Designing an antibody Fv against a SHOCT domain-containing protein

The target was a SHOCT domain-containing protein from the Terrabacteria group: MKISGPQDREPTAQELQELEKLKAIIERTIADGKLTKAEFTRIKNVIRADNKVTFEEMRLVTTLIYEKIEIGELVWVWD

The starting Fv, numbered sequentially along each chain, was: VH: QVQLVETGGGLVQPGGSLRLSCEASEIPSRLYVLTWVRQAPGKGLEWVSLINYDGTSYLSDSLKGRFTVSRDNSKNTMNLEMNSLRAGDTAVYYCARSPILEMDGLDVWGQGTTVTVSS VL: AIQLTQSPSSLSASVGDRVTITCQATHDTEDSVNWYQQKPGKAPKLLIYDDYNLNTGVPSRFSGSGFGTTFTFTISSLQPEDIATYFCHQSYGSSLIFGPGTKVEIK

Folding the sequences together gives this model.
């Protein structure tokens, strides 16, 4: 997943609201400690709904998914 | 830069066995899968197997029962055990790596090791 | 099971030409496609991943696109160093499926 360059402005209230929705979706999805390809595809589709990916969205995916997989707190499951 | 090096190729008779190894230059990570891909002379690429960090593995349906893949994270190695070899198994065998969440891009390849099955 | 086809199987073009290769899947699995370059006697090299992203260090004359079951790889201006065979690749569950390859040559 490719991310746009760093943001150099404060997010709008709408952007913050969309980030909290994304965070909640990710947290529900990974709650059982597992992440499937279908689940990750749905998360990617939520991120791409407005045809762009922000730095803040990348940071959520990095902290909630990639870092947790790397340390073994989240397990990738092949369908 | 991460590097993958395959060893163990050679000439073997039909019905024989061979063990290939792939050594990685960096510490294993849960963010990557390791794969075996083979290429018969003058032919295209054919997937053989993949193996996760935790040792969970998958093989091509046509090779199940004859081939087994394993890894040893303490030695940074992946192995391919090949049994009941046939002429059709003659190929260059590549070790390759993919990020699991970048969905199947094999971003690092070894240079391959050649297996020749002939009487 | 899913299969990938590629067209053309081979092509010959002049330096500077636009070259287009098509990869066709038998089923829409909603999976992304990757593209590899393989020069004679060498291991494949990843050029494009996740349909249209350039891998690190890959020149911008290479591009990818696609939707559904049809995926396209383009070299906008063919260079002499682009002589190679090009493969598409898609995952299907835990399986990796490769196209048969397209051989690109210079006239």
């Amino acid at each position: 997943m490719k991310i746009s360059g760093p943001q150099d402005r404060e997010p709008t209230a709408q952007e913050l609201q969309e980030l909290e929705k994304l965070k909640a979706i990710i947290e529900r999805t990974i709650a059982d400690g597992k992440l499937t390809k279908a689940e990750f595809t749905r998360i990617k589709n939520v991120i791409r709904a407005d045809n762009k990916v922000t730095f803040e969205e990348m940071r959520l995916v990095t902290t909630l998914i990639y870092e947790k997989i790397e340390i073994g707190e989240l397990v990738w499951v092949w369908d | 830069q991460v590097q993958l090096v395959e060893t163990g190729g050679g000439l073997v008779q039909p019905g024989g066995s061979l063990r290939l190894s792939c050594e990685a230059s960096e510490i294993p990570s849960r963010l990557y899968v390791l794969t075996w891909v083979r290429q018969a002379p003058g032919k295209g690429l054919e997937w053989v197997s993949l193996i996760n960090y935790d040792g969970t593995s998958y093989l091509s349906d046509s090779l199940k029962g004859r081939f087994t893949v394993s890894r040893d994270n303490s030695k940074n190695t992946m192995n391919l055990e090949m049994n009941s070899l046939r002429a059709g198994d003659t190929a260059v065998y590549y070790c390759a790596r993919s990020p699991i969440l970048e969905m199947d891009g094999l971003d690092v390849w070894g240079q391959g090791t050649t297996v020749t099955v002939s009487s | 099971a899913i299969q990938l086809t590629q067209s053309p199987s081979s092509l010959s073009a002049s330096v500077g030409d636009r070259v287009t290769i098509t990869c066709q899947a038998t089923h829409d699995t909603e999976d992304s496609v990757n593209w590899y370059q393989q020069k004679p006697g060498k291991a494949p090299k990843l050029l494009i991943y996740d349909d249209y992203n350039l891998n690190t260090g890959v020149p911008s004359r290479f591009s990818g696109s696609g939707f559904g079951t049809t995926f396209t790889f383009t070299i906008s201006s063919l260079q002499p160093e682009d002589i190679a065979t090009y493969f598409c690749h898609q995952s299907y569950g835990s399986s990796l499926i490769f196209g048969p390859g397209t051989k690109v040559e210079i006239k």

All structures and shifts in binding described here were computed predictions, not measurements.

Mutant 1. VL N53Y + S91K + G93Y + S94V ranked lower than the starting design, which remained the template. In CDR-L3, the new lysine reached target W78, the tyrosine lay against target D79, and the valine kept the serine's contact with W78. However, VL Y53 in CDR-L2 gave up the packing on target K2, and VH N52 lost its hydrogen bond to target W78. Those losses may have outweighed the added packing.

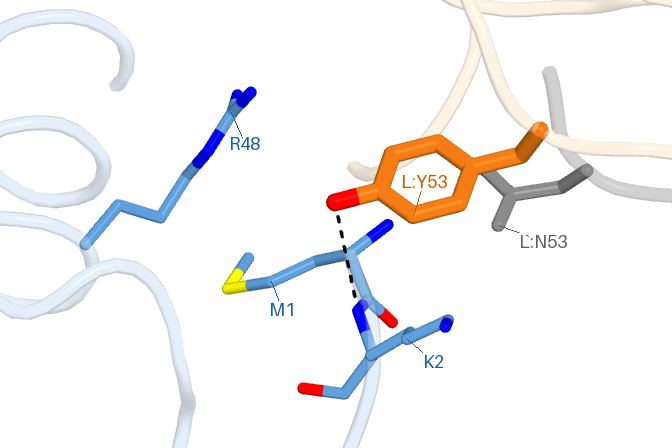
VL N53Y beside target M1, K2 and R48, with the old side chain in gray, the new one in orange and target residues in blue. Throughout, dashed lines are the polar contacts of just the one model drawn; the description keeps to bonds found in a majority of the models.

Mutant 2. VH L31D + L101I was far less likely to bind, by the model. In the template, these CDR-H1 and CDR-H3 leucines both rested on target Y66 and I69, and VH L101 also covered target F40 and W76. The mutant could not be placed reliably on the target. An aspartate beside this greasy patch and the acidic target E70 was a plausible cause, though the isoleucine's different shape may also have mattered.

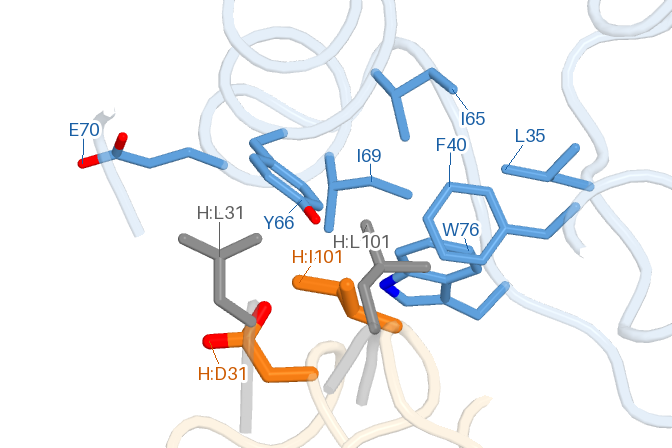
VH L101I + L31D with target L35, F40, I65, Y66, I69, E70 and W76.

Mutant 3. VH Y58H + D104L ranked higher and became the template. The CDR-H3 aspartate had made no lasting contact, whereas the leucine settled against target W78. In CDR-H2, histidine packed against that same tryptophan, as tyrosine had. A nonpolar side chain suits the face of an indole ring better than a carboxylate does, which may explain the gain, although neither substitution was tested alone.

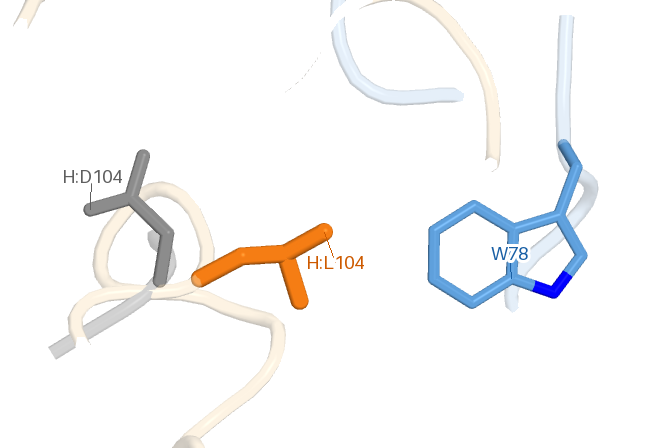
VH D104L next to target W78.

Mutant 4. VH S98I + G105A with VL D31E was expected to help, and all three were carried forward. VH I98 in CDR-H3 joined the packing around target W78, while VH A105 stayed off the target. VH N52 and H58 gained hydrogen bonds to the backbone of target W76 and W78, respectively. The longer VL E31 lost the aspartate's salt bridge to target K37, and VL D50 lost its bridges to target K44 and R48. A closer fit around the tryptophans seemed to more than repay those losses.

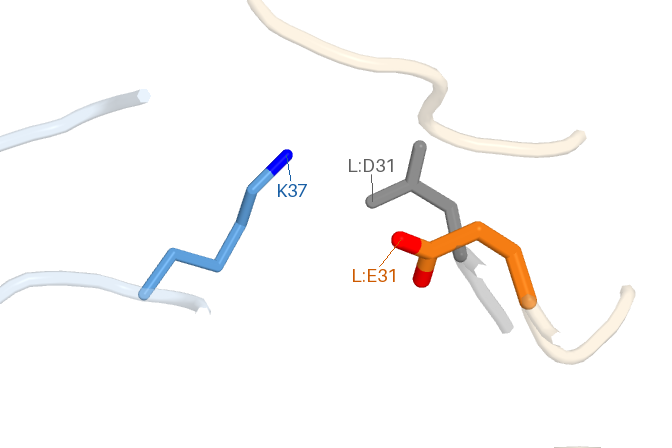
VL D31E and target K37.

Mutant 5. VH R30K + I98V + E102I with VL G93D ranked far worse, and the template stood. The CDR-H1 arginine had lain across target I69, I71 and G72 and hydrogen-bonded to the backbone of E70, but lysine kept only I69. The shorter VH V98 no longer reached target W78, and VH I102 merely grazed target K44. VL D93 moved a backbone hydrogen bond from target K37 to W78. New polar contacts from VL to target T41 and K44 apparently could not compensate.

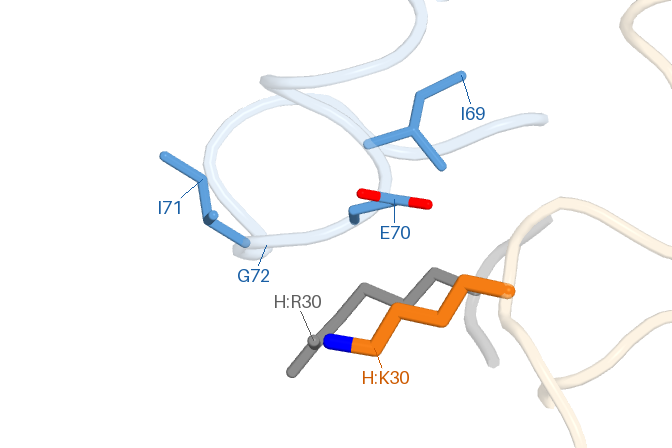
VH R30K alongside target I69, E70, I71 and G72.

Mutant 6. VH I100W + L101F was expected to hurt badly and was dropped. The tryptophan took over the patch of target F40, I65, Y66, I69 and W76 that VH L101 had covered, leaving the phenylalanine with Y66 alone. Nearby, VH H58 stopped packing against target W78, and VH N52 shifted its hydrogen bond from the backbone of target W76 to that of W78. The patch was still covered, so the two large rings may have cost more by disturbing the surrounding fit.

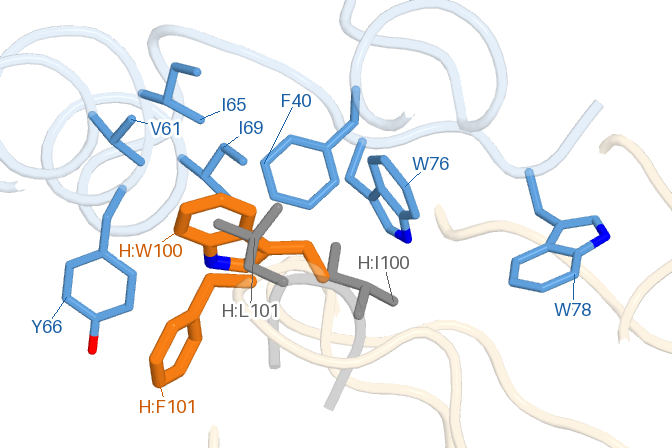
VH L101F + I100W among target F40, V61, I65, Y66, I69, W76 and W78.

Mutant 7. VH L104F with VL S91G + L96R ranked far below the template. The phenylalanine kept the leucine's contacts with target K37 and W78 and added W76. In CDR-L3, though, VL L96 had packed against target W78, and both the arginine and the glycine only skimmed it. Hydrogen bonds from VH N52 and the VL G93 backbone also disappeared. Putting a charge into the nonpolar lining around that tryptophan was probably part of the problem.

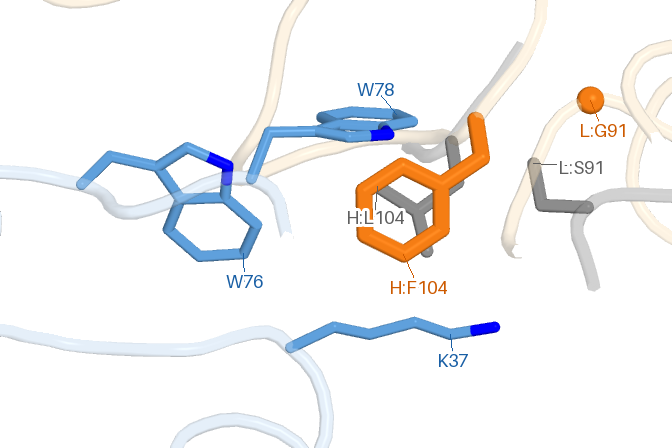
VH L104F and VL S91G with target K37, W76 and W78.

Mutant 8. VH R30P + D54V with VL G93K made binding much less likely, by the model, and was not kept. No dependable bound structure emerged, leaving only the old contacts as clues. Proline could not have supplied the arginine's hydrogen bond to the backbone of target E70, and lysine might have crowded the spot where the VL G93 backbone bonded to target K37. VH D54 had only brushed target V75.

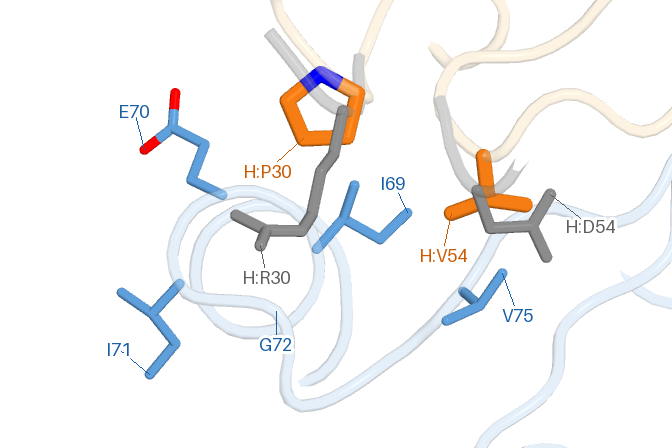
VH R30P + D54V near target I69, E70, I71, G72 and V75.

Mutant 9. VH N52L + H58Y + M103F + D107N ranked much lower, leaving the template unchanged. The two CDR-H2 substitutions traded hydrogen bonds to the backbone of target W76 and W78 for packing, with leucine against W78 and tyrosine against W78 and D79. Neither CDR-H3 position held a stable contact before or after. Exposed backbone needs polar partners, so this stretch of the target may have been poorly served by packing alone.

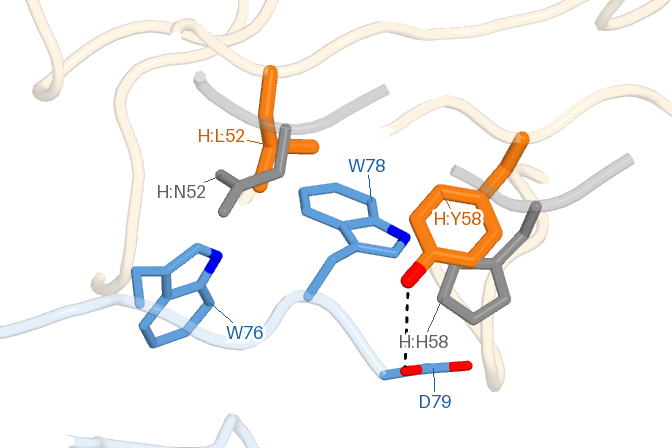
VH H58Y + N52L beside target W76, W78 and D79.

Mutant 10. VH L101E + E102A + M103F with VL S91T ranked better and took over as the template. VH E101 kept only target Y66 from the leucine's broad footprint, but its neighbors stepped in: VH I100 gained target F40 and Y66, and VH F103 packed against target M1, F40 and K44. VH A102 stayed clear. VL T91 pressed against target K37 and W78, which serine had hardly reached, and hydrogen-bonded to K37. VH F103 had made no firm contact in mutant 9, so its role seemed to depend on its surroundings.

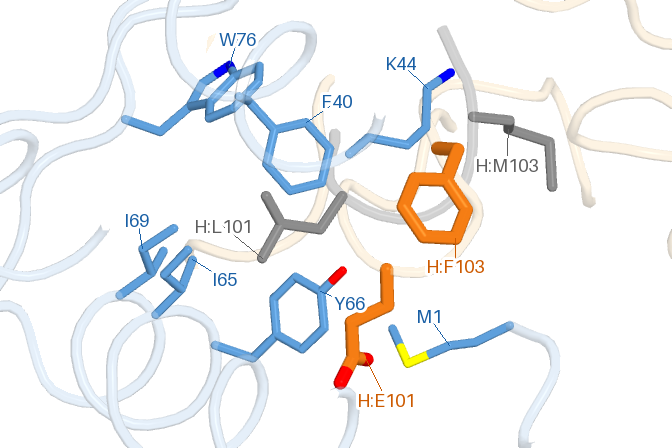
VH L101E + M103F with target M1, F40, K44, I65, Y66, I69 and W76.

Mutant 11. VL T91E + G93S was expected to hurt considerably and was set aside. The glutamate kept the threonine's packing and turned its hydrogen bond to target K37 into a salt bridge. Meanwhile, serine lost the glycine's backbone hydrogen bond to target W78, and VL E30 and E31 lost hydrogen bonds to target N45 and T41. The new charge pair appeared to be a poor exchange for that wider network.

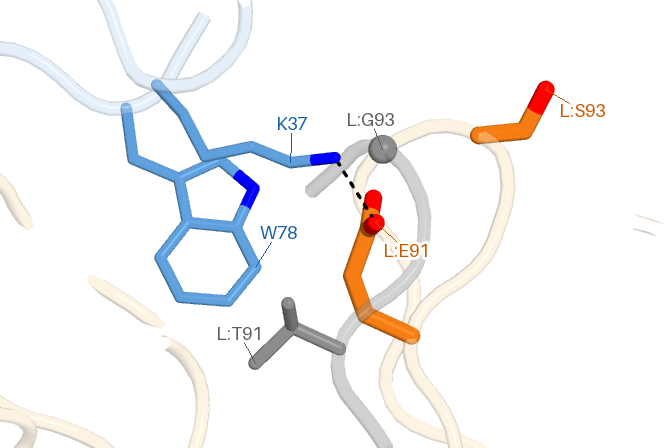
VL T91E + G93S by target K37 and W78.

Mutant 12. VL Y49F + N53Q + S94F ranked far worse than the template. The framework residue VL Y49 had packed against target M1 and hydrogen-bonded to its backbone, and phenylalanine, lacking the hydroxyl, did neither. VL Q53 let go of target K2. Although VL F94 gained packing on target W78 and D79, VL T91 lost its hydrogen bond to target K37 and VL Y52 came off target R48. These scattered VL losses may have added up.

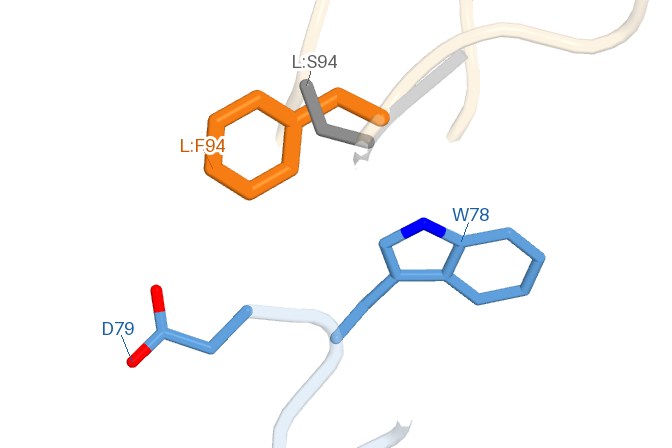
VL S94F next to target W78 and D79.

Mutant 13. VH N52G with VL E31I was, by the model, far less likely to bind and was discarded. In this template, VL E31 in CDR-L1 formed a salt bridge with target K37 and a hydrogen bond with target T41. Isoleucine could make neither and lost touch with the target, suggesting that this polar helix face favored a polar partner. VH N52 had only light contact with target W76 and W78, but glycine removed that and may have loosened CDR-H2.

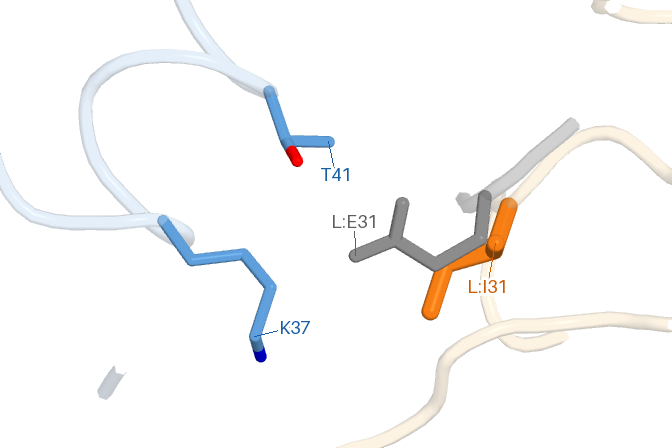
VL E31I with target K37 and T41.

Mutant 14. VH H58Y + L104S with VL E31D + G93S ranked lower and was not carried forward. VH L104 had packed against target K37, W76 and W78, while the small, polar serine scarcely reached W78. VH Y58 lacked the histidine's hydrogen bond to the target backbone, and VL D31 fell short of target K37 and T41. VL S93 made new hydrogen bonds to target K37 and D79, seemingly too little to balance the losses.

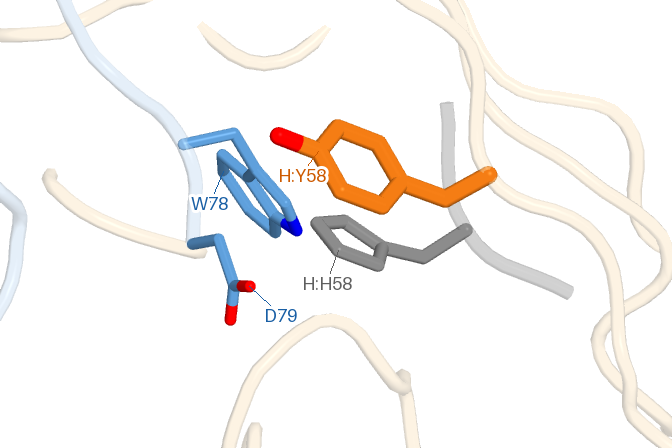
VH H58Y beside target W78 and D79.

Mutant 15. VH L50A with VL E30L + Y49M was expected to hurt, so the template stayed. Trimming VH L50 to alanine removed most of its packing against target W78, and methionine lost the hold of VL Y49 on target M1. VL L30 kept the hydrogen bond to target N45, which came from the binder's backbone and did not need the glutamate side chain. The contacts thus pointed toward VH L50A or VL Y49M, without separating them.

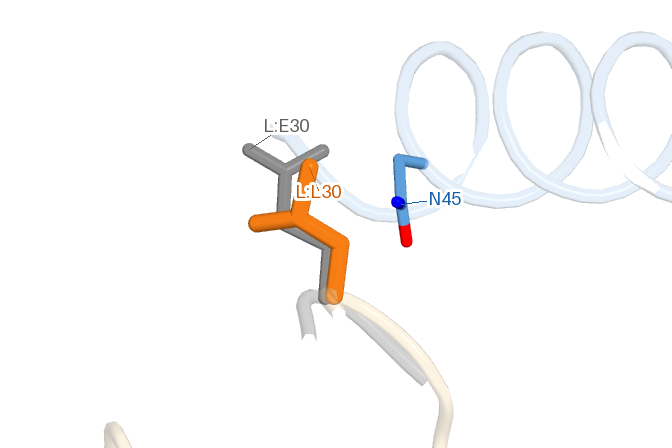
VL E30L and target N45.

Mutant 16. VL S32Y + Y92R + S94F ranked much worse and was dropped. The prediction gave no trustworthy arrangement of the complex. In the template, VL S32 had hydrogen-bonded to target K44, while VL Y92 lay lightly against target K37 and VL S94 against target W78 and D79. Two rings in place of serines may have crowded the interface, and the arginine may have been repelled by target K37.

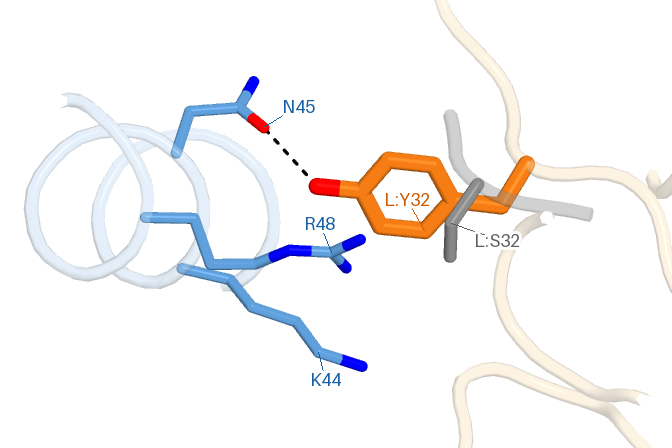
VL S32Y near target K44, N45 and R48.

Mutant 17. VH P99S with VL E30L was more likely to bind, by the model, and became the template. The backbone of VL L30 now hydrogen-bonded to target K44 as well as N45. VH H58 regained its packing on target W78, while VH I100 came off target I69. Neither proline nor serine at VH position 99 had a lasting contact. Any benefit from these side chains was probably indirect, perhaps through loop shape, and the contacts explained it only in part.

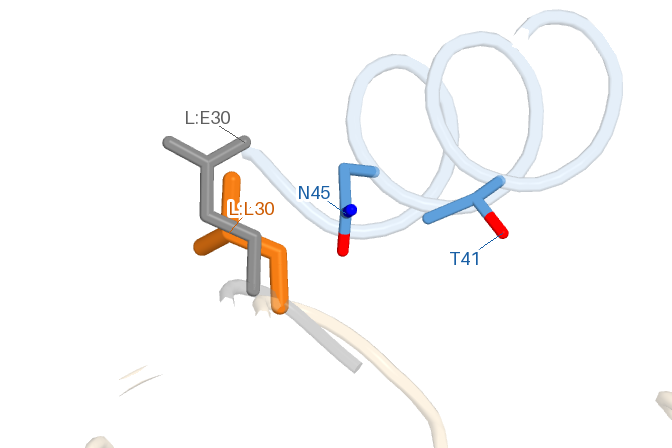
VL E30L with target T41 and N45.

Mutant 18. VH E101V with VL S94H ranked about the same, and the template was retained. Valine packed against target Y66 just as glutamate had, suggesting that the charge there was not essential. Histidine lost the serine's backbone hydrogen bond to target W78 and only grazed W78 and D79. VH H58 also lost packing on that tryptophan, while VL Y52 gained target M1. The contacts did not show why these changes evened out.

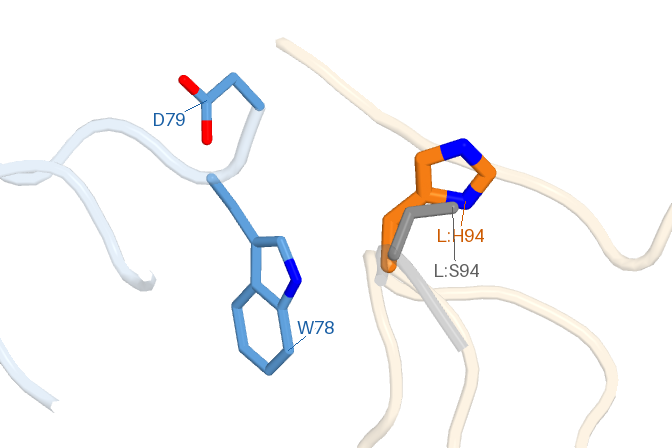
VL S94H alongside target W78 and D79.

The best design overall was mutant 17, which ranked far higher than the start and had a confidently predicted interface. It carried VH Y58H + S98I + P99S + L101E + E102A + M103F + D104L + G105A and VL E30L + D31E + S91T.

Its sequence was: VH: QVQLVETGGGLVQPGGSLRLSCEASEIPSRLYVLTWVRQAPGKGLEWVSLINYDGTSHLSDSLKGRFTVSRDNSKNTMNLEMNSLRAGDTAVYYCARISIEAFLALDVWGQGTTVTVSS VL: AIQLTQSPSSLSASVGDRVTITCQATHDTLESVNWYQQKPGKAPKLLIYDDYNLNTGVPSRFSGSGFGTTFTFTISSLQPEDIATYFCHQTYGSSLIFGPGTKVEIK

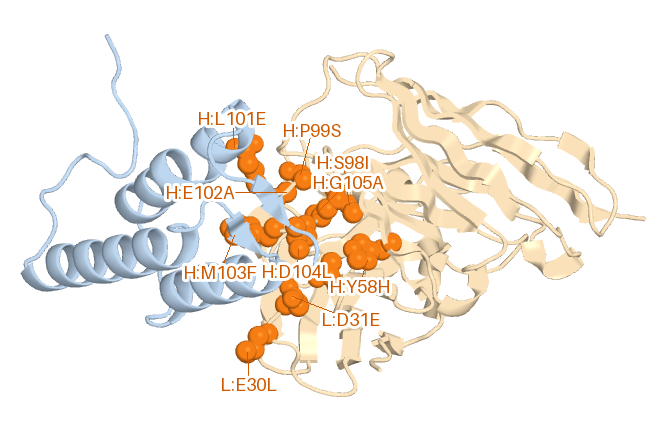
The whole final complex, with the target in pale blue, the binder in pale orange and side chains that differ from the start as orange spheres.

What the predictions favored most visibly was a largely nonpolar enclosure for target W78, built from VH V33, L50, I98 and L104 and VL T91 and L96. Beside it, they favored polar side chains, VH N52 and H58, that could hydrogen-bond to the backbone of target W76 and W78. The hydrophobic patch around target F40, Y66, I69 and W76 was shared among VH L31, I100 and F103, with VH R30 bonding to the backbone of target E70 at its edge. Once that patch was covered, VH position 101 accepted glutamate or valine.

Along the target's helix face of K37, T41, K44, N45 and R48, the best-ranked design offered acidic and small polar side chains. VL E31, D50 and D51 made salt bridges, while VL S32 and the backbones of VL L30 and G93 supplied hydrogen bonds. An individual salt bridge was a poor guide to rank, since mutant 4 rose while losing such pairs and mutant 11 fell while gaining one.

The predictions disfavored mutants that shrank or charged the aliphatic lining around target W78, put large rings at both VH 100 and 101, or replaced VH R30, VH N52, VL Y49 or VL G93. Because every mutant combined substitutions, these preferences were inferred from groups and were not established for any single position.